The target is a bacterial DUF1579 domain-containing protein: MPHGRILVAFLAVLTLTASESASASGDTSTAPSTSPAGVEDGQRDFDWEIGAWHTEVRVLADPLSETEDEWLRFEGTSVVRPLLDRRANVVELEVAGPNGRIEGLNMRLYEPHARRWSLTFVNIRNGLLTPSVYGGFHDGVGEFYGDDQLGGRPIKVRFLIYRQGPDRAKFEQAFSQDGGVTWETNWIAVDRRIDPHG

The starting binder is a nanobody (VHH), numbered sequentially rather than by an antibody scheme: QVQLVESGGGLVRTGGSLRLSCAASGSSFILIYFKWYRQAPGLQREWIATIRPRDGPKYASSVEGRFTGSRENEETVYLYLNNLEPEDTAVYYCEVLEVPDYQRYWGQGTQVTVSS

Computed backbone of the complex, before any changes:
């Protein structure tokens, strides 16, 4: 029995992409780019997401394949909890649909020296970490990149987070098999905040 | 520790039929795509069929019209091999694609031998 496709598929569920976004916009003055760490450090980039969310997910069943694409639907919850003074957070994802359920964690860690986040998905049923992706937020959009494999082929992973006000968010993952020139979306999630006022 | 077991192979005469099955166990994931491959001695493994979760199966041109795939449930699929020819002699393998992580698992294979 060939075990052993390493975790490429785990990354695909909540897989992250690194952002190369430049942060140079809007500052033509001598404002110090080496300002104290609290300015533009990004440690609070996920504060808006803390709390409980109703989550609807569409997942492409067989990405980057020659077969016709099928999208599977799941619905449930995401609960985002802060950890260690907001230097980390975790998403608990629990969704289900006609074909089964998806249960996982997305662990987010802030790297203060690089001023970026790492995001790592864990499928709770097997307990294995997936390759991390890296990035941050710019203009309300989180953009994260990483490297992975799918079916033994090297791929690039892009994960986008769109904050759509205080009570809505959209998440998209895409793969590229040509070094980031073209992308195929394989995960689309829409979150709506579960009313904290009851 | 997903385990895949193919079965149903055997020896048949030209023009005969077999039903292969692939059963997955030990998974709590969604097992979405089952794919069938075959490998004749000395040749590379050839994709022959994909059993899709909701749409009908898809087939390689070499077997379309003769082979029919079906899904029994989330963990078991069949491949009906009809009008077999000696060129269909191979070890037949099942691969399952697991969502959401796109992990792939292979079985040990089941031998199909078609005699003249």
């Amino acid at each position: 029995m060939p075990h052993g496709r390493i975790l490429v598929a785990f990354l695909a569920v909540l897989t992250l992409t690194a952002s190369e976004s430049a942060s140079a916009s809007g500052d033509t003055s001598t404002a110090p780019s080496t300002s104290p760490a609290g300015v533009e450090d990004g440690q609070r980039d996920f504060d808006w997401e803390i709390g409980a969310w109703h989550t609807e997910v569409r997942v492409l069943a067989d990405p980057l394949s020659e077969t016709e694409d099928e999208w599977l639907r799941f619905e449930g919850t995401s609960v985002v909890r802060p950890l260690l003074d907001r230097r980390a957070n975790v998403v608990e994802l629990e969704v289900a649909g006609p074909n089964g359920r998806i249960e996982g964690l997305n662990m987010r860690l802030y790297e203060p020296h690089a001023r970026r986040w790492s995001l790592t998905f864990v499928n709770i049923r097997n307990g294995l970490l997936t390759p991390s992706v890296y990035g941050g937020f710019h203009d309300g959009v989180g953009e994260f990149y990483g490297d992975d494999q799918l079916g033994g082929r090297p791929i690039k992973v892009r994960f986008l987070i769109y904050r759509q006000g205080p009570d809505r968010a959209k998440f998209e993952q895409a793969f590229s098999q040509d070094g980031g020139v073209t992308w195929e979306t394989n995960w689309i999630a829409v979150d709506r905040r579960i009313d904290p006022h009851g | 520790q997903v385990q895949l077991v193919e079965s149903g192979g055997g020896l048949v005469r030209t023009g005969g039929s077999l039903r292969l099955s692939c059963a997955a166990s030990g998974s709590s994931f969604i097992l979405i795509y089952f794919k069938w491959y075959r490998q004749a001695p000395g040749l590379q493994r050839e994709w022959i069929a994909t059993i899709r979760p909701r749409d009908g199966p898809k087939y390689a041109s070499s077997v379309e019209g003769r082979f029919t795939g079906s899904r029994e449930n989330e963990e078991t699929v069949y491949l009906y091999l009809n009008n077999l020819e000696p060129e269909d002699t191979a070890v037949y393998y099942c691969e399952v694609l697991e969502v959401p992580d796109y992990q792939r698992y292979w079985g040990q294979g089941t031998q199909v031998t078609v005699s003249s």

The site combines nonpolar target strand residues, including L72, F74, I102 and F175, with loops carrying acidic D62, E68 and E70 and basic R125. At the start, the binder's CDR1 lies against target R125, F74 and A61, CDR2 faces E68 and E70, and CDR3 reaches D62, I102 and F175.

None of these binders has been made or tested; all structures and binding effects are predictions. Each design is compared with the template, the best binder so far.

Would I30A/Y33G/R52F/P100T hurt the binder's grip on the target? Yes, it is predicted to weaken binding greatly. In the template, binder I30 rests on target F74 and N99 through R101, Y33 on A61 and D62, and P100 on I102, while R52 forms a salt bridge with E68. The variant has no reliable pose. Shrinking side chains and removing a charge pair across all three CDRs plausibly costs too much, though no single substitution can be blamed.

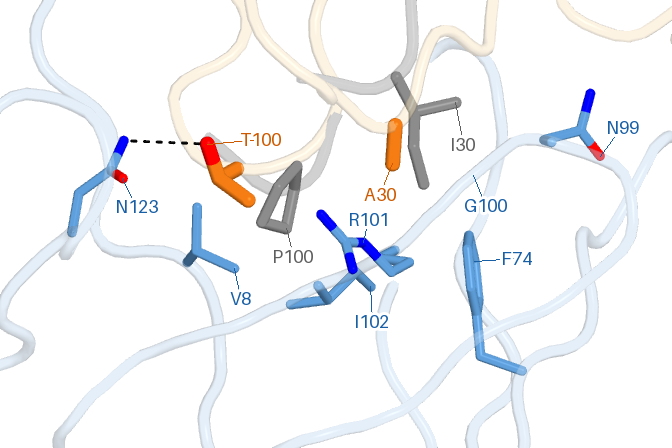
I30A and P100T near target F74, N99 and I102, with old side chains gray, new ones orange and target residues blue. These views use one predicted model apiece and draw its polar contacts as dashes; the text counts only contacts that most of the models share.

Is binding better after R104I, or not? Better, the prediction says, and this becomes the template. The CDR3 arginine gives up its salt bridge with target D62, and isoleucine just grazes target L150 and G151. Binder Y102 gains packing and a backbone hydrogen bond at target N186, while I30 loses target R101. A compact nonpolar residue may let CDR3 settle more favorably.

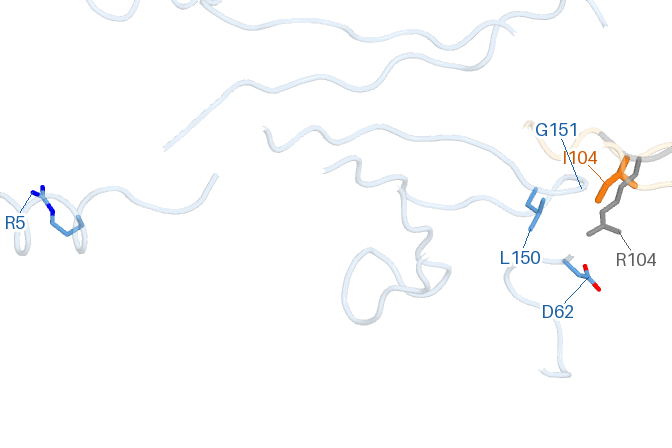
R104I beside target D62, L150 and G151.

Is I30S/P53V worth making? Probably, yes: a gain in binding is predicted, and both substitutions carry forward. In CDR1, position 30 moves from target N99 and G100 to R125. In CDR2, where proline leaned on target E70, valine makes a backbone hydrogen bond to it and packs against L72 and N99. Unlike proline, valine has a backbone NH to donate, which may help, but the two substitutions share the credit.

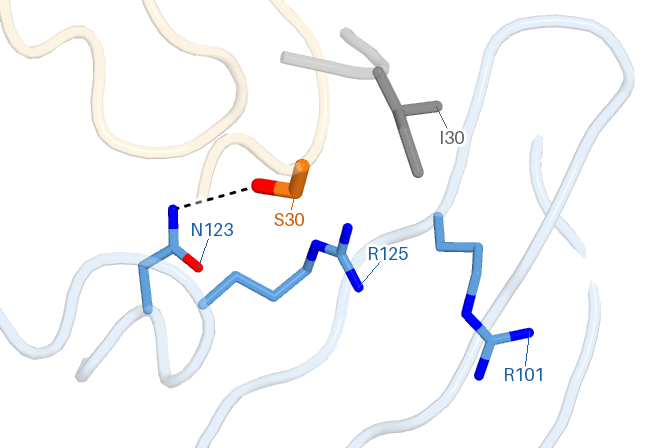
I30S near target R101, N123 and R125, with the old binder laid onto the new pose.

Hypothetically, would I104Y make this binder worse or better? Worse, by prediction, so isoleucine stays. Tyrosine keeps the contact with target L150 and adds G151, but binder K35 loses its packing on target D62, and binder E98 loses its hydrogen bond and packing with target N126. The larger ring may displace its neighbors.

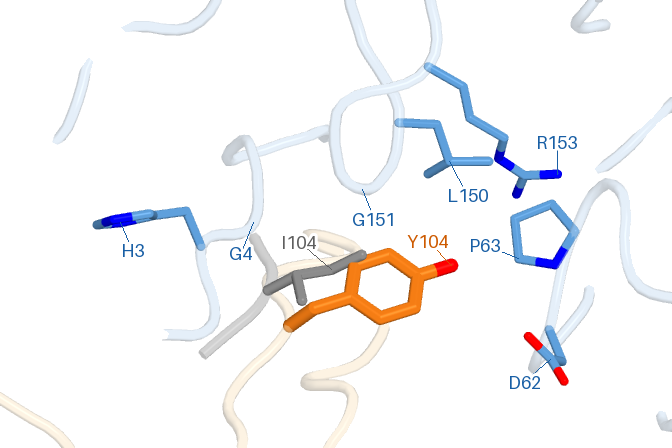
I104Y among target D62, L150 and G151.

Does R54K/D55L/Y102K leave binding intact? No, it is predicted to impair binding severely. Both CDR2 positions keep their backbone hydrogen bonds to target E70. In CDR3, Y102 had hydrogen-bonded to the backbone of target L60 and nestled against P63, L150, F175 and N186. Lysine keeps only F175 and finds a salt bridge with target D148. Losing the ring is the likeliest cause, although it is not isolated here.

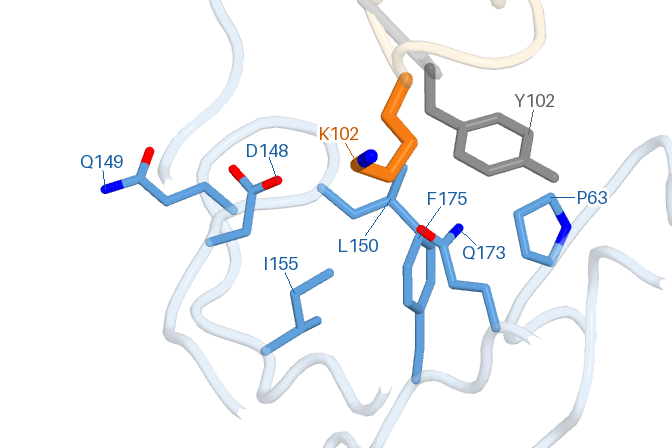
Y102K near target P63, D148, L150 and F175.

What does L31F/T50L/R52Q/Y102R do to complex formation? It is predicted to disfavor it strongly. The template's L31 sits on target L72, F74 and N99, its T50 brushes T67 and E68, and its R52 pairs with D69. No dependable pose emerges to show what replaces these contacts. Again a positive charge takes the place of binder Y102, which is suggestive, but the other substitutions may contribute.

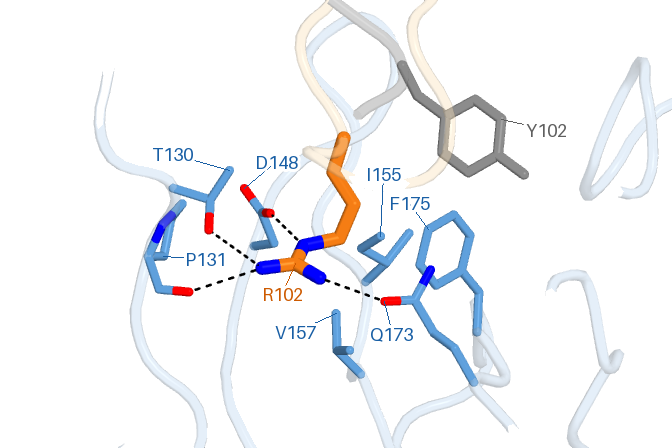
Y102R near target D148, I155 and F175.

Would R54T/I104Y loosen the binder's grip? Yes, weaker binding is predicted. Binder T54 keeps the backbone hydrogen bond to target E70 and adds another, while Y104 touches target L150 and G151. The pose shifts, and binder K35 and E98 lose the same contacts as with I104Y alone, which points to the tyrosine.

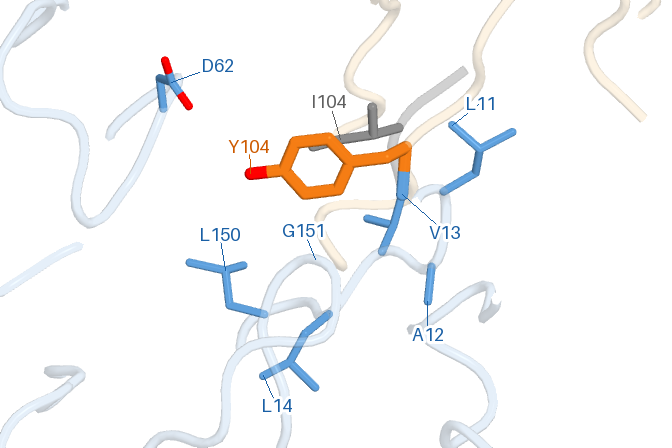
I104Y, in the R54T/I104Y design, near target D62, L150 and G151.

Is binding better after L31F? Not better; it is predicted to be about unchanged, and leucine stays. Phenylalanine holds on to target L72 and N99 but not F74, and binder Y33, D55 and L97 each lose a contact. This surface seems to accept a ring without rewarding it, so L31F alone is unlikely to explain the earlier loss of a pose.

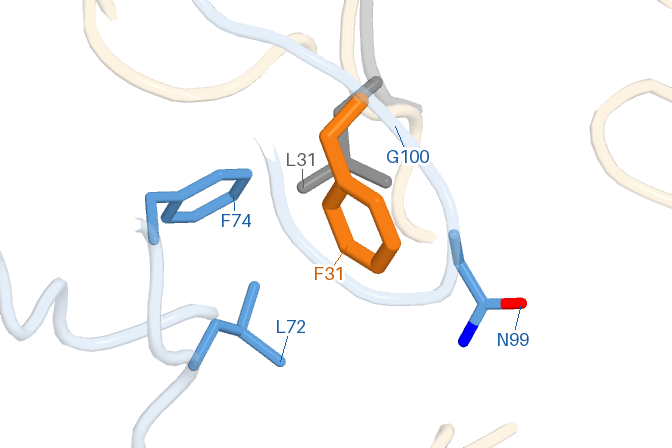
L31F against target L72, F74 and N99.

How about L31M/Y33L/Q103R: is it worth it? Probably, yes. Binding is predicted to improve, and this becomes the template. Binder M31 trades target L72 for G100 while keeping F74 and N99. L33 still packs on target A61 and D62, without tyrosine's hydrogen bonds to E68 and E70. In CDR3, R103 keeps glutamine's contact with target L128, reaches R5 and hydrogen-bonds to the backbone of L129. Flexible methionine and long arginine may fit their surfaces better, but their effects cannot be separated from leucine's.

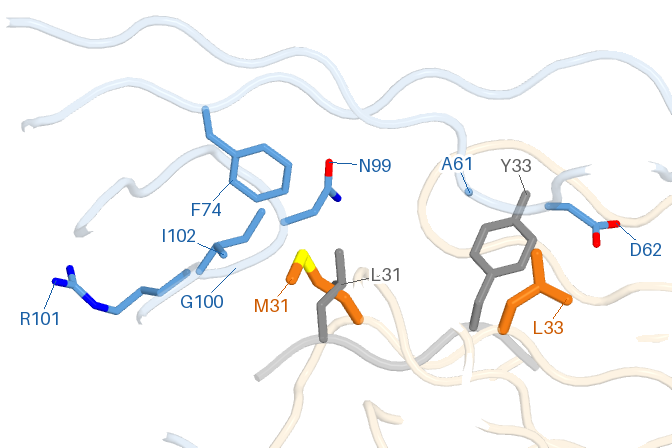
L31M and L33, from Y33L, facing target A61, D62, F74, N99 and G100.

Would K58Q make the binder worse or better? Neither, according to the prediction, so the template stands. Lysine touches only target T67. Glutamine also packs on target E68 and hydrogen-bonds to its backbone. Giving up a positive charge beside an acidic loop may offset the new bond.

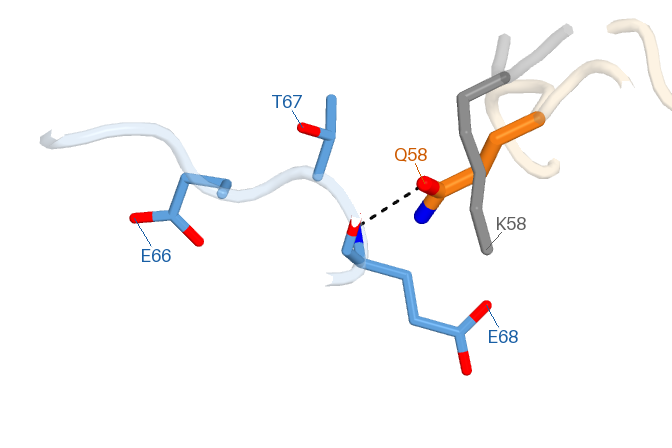
K58Q beside target E66, T67 and E68.

Does S28D/I32L/R52K/K58Q leave binding intact? Yes, and it is predicted to improve it, so all four carry forward. Binder Q58 hydrogen-bonds to the backbones of target E66 and E68, K52 adds target T67 to arginine's contact with E70, and T50 gains a hydrogen bond to T67. In CDR1, D28 packs on target R125 in place of serine's backbone bond, a plausible charge match. Position 32 makes no lasting contact either way. Since K58Q alone was neutral, the gain appears to need at least one of its companions.

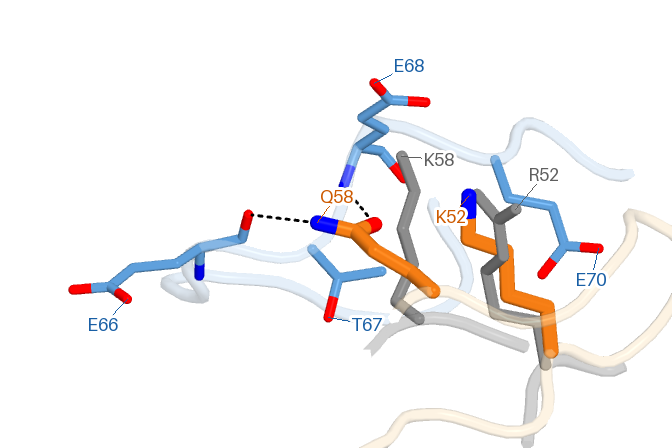
K58Q and R52K along target E66, T67, E68 and E70.

How does D28N/R54S affect complex formation? It is predicted to leave it essentially unaffected, and the template is kept. Binder N28 swaps packing on target R125 for a backbone hydrogen bond. S54 retains the backbone bond to target E70 but loses arginine's packing on E70 and N99 and its bond to the W71 backbone. Neither charge seems essential.

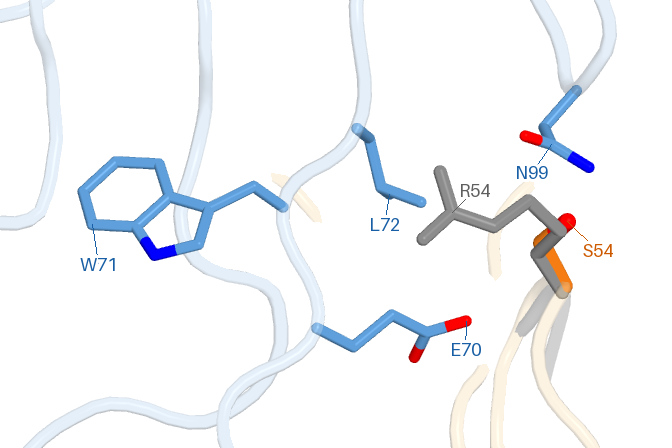
R54S near target E70, W71 and N99.

Would D28N/L33R/L97D hurt the binder's grip? Yes, a large drop in binding is predicted. Binder N28 behaves as in the previous design. R33 forms a salt bridge with target D62 but loses leucine's contact with A61. In CDR3, L97 had packed on that same D62, and D97 now puts a negative charge beside it. Repulsion and lost nonpolar packing probably outweigh the new bridge.

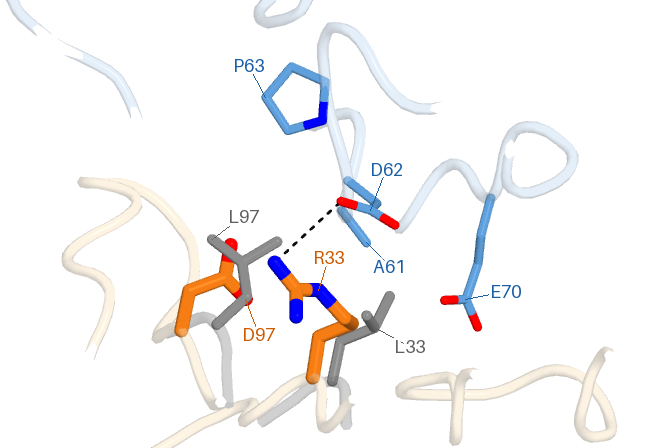
L33R and L97D around target A61 and D62.

Is binding better after T50L/D55N? No, it is predicted to be worse. Binder L50 still touches target T67 but has no hydroxyl to hydrogen-bond with it. N55 keeps the backbone bond to target E70 and removes a like-charge pairing, yet loses its packing there. Binder K52, R54 and L97 also lose contacts. Threonine's small polar side chain may matter, though the pair is not separated.

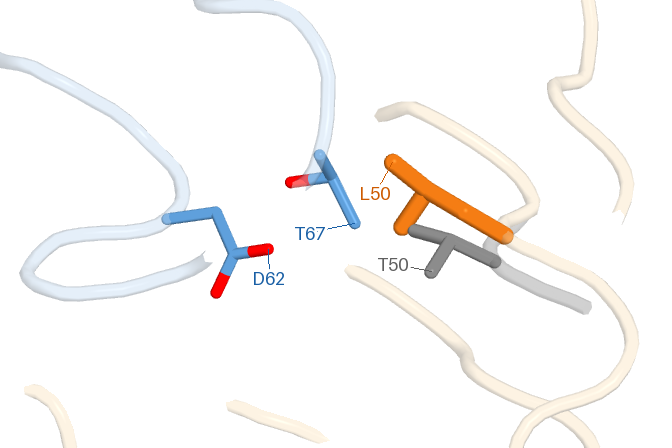
T50L near target D62 and T67.

Is R54S/D55Q/L97M/I104V worth adopting? Not for binding, as little change is expected. Binder S54 and Q55 keep their backbone bonds to target E70; serine adds a further bond but sheds arginine's other contacts, and glutamine removes the like charge. M97 packs on target D62 as leucine did. V104 keeps target G151 and leaves L150, which binder Y102 picks up. These exchanges appear to balance.

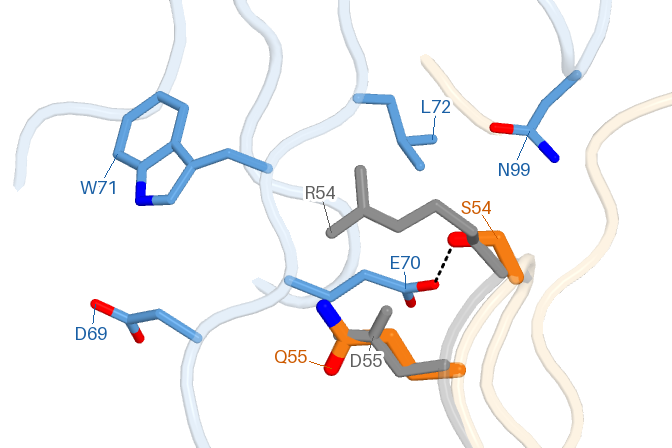
R54S and D55Q beside target E70, W71 and N99.

Would D28Y/S30E/R54G/D101E make binding worse or better? Neither is predicted, and the template stays. Binder Y28 spreads over target R125 and N126, and E30, where serine had no stable contact, forms a salt bridge with R125. Against this, G54 keeps only its backbone bond to target E70, and E101 in CDR3 holds target N123 but loses aspartate's bond to N126. The CDR1 gains may simply offset these losses.

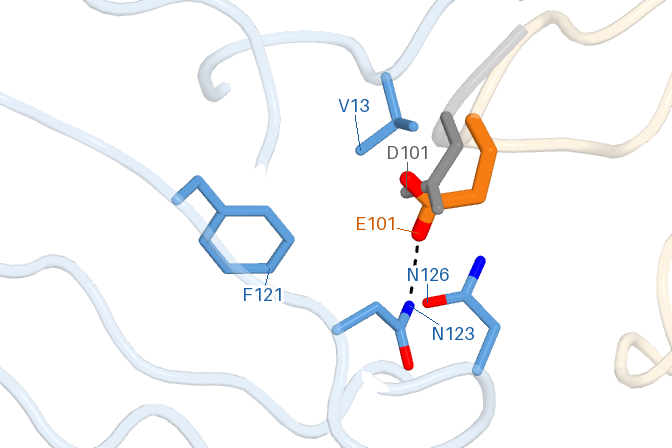
D101E near target F121, N123 and N126.

The best design overall is the one reached with S28D/I32L/R52K/K58Q, which has a confident modelled interface and is predicted to bind far better than the start: QVQLVESGGGLVRTGGSLRLSCAASGSDFSMLLFKWYRQAPGLQREWIATIKVRDGPQYASSVEGRFTGSRENEETVYLYLNNLEPEDTAVYYCEVLEVPDYRIYWGQGTQVTVSS

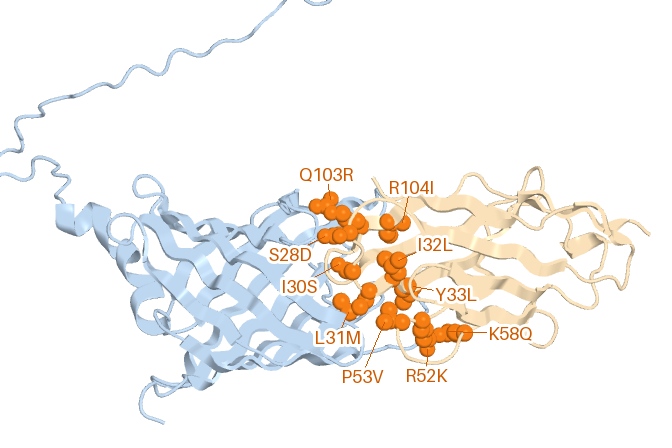
The whole final complex, with the target pale blue, the binder pale orange and side chains that differ from the start as orange spheres.

The predictions favor a CDR3 with tyrosine at 102, packed on target P63, F175 and N186 and bonded to the L60 and N186 backbones. Both designs with a positive charge there fare far worse, although each carries other substitutions. Binder position 104, beside target L150 and G151, suits a compact aliphatic residue; arginine and tyrosine are predicted to do less well than isoleucine.

Around target A61 and D62, the favored arrangement is binder K35 supplying the salt bridge, with nonpolar side chains at 33 and 97. Charging those two positions together is best avoided. Binder position 31 takes a hydrophobic residue, methionine in the best design, against target F74 and N99.

Along the acidic target loop from E66 to E70, the predictions favor hydrogen bonds: from the CDR2 backbone at 53 through 55, with valine at 53, and from T50 and Q58. Binder positions 28 and 54 tolerate varied side chains. A new salt bridge is no guarantee of a predicted gain, especially when it costs existing packing.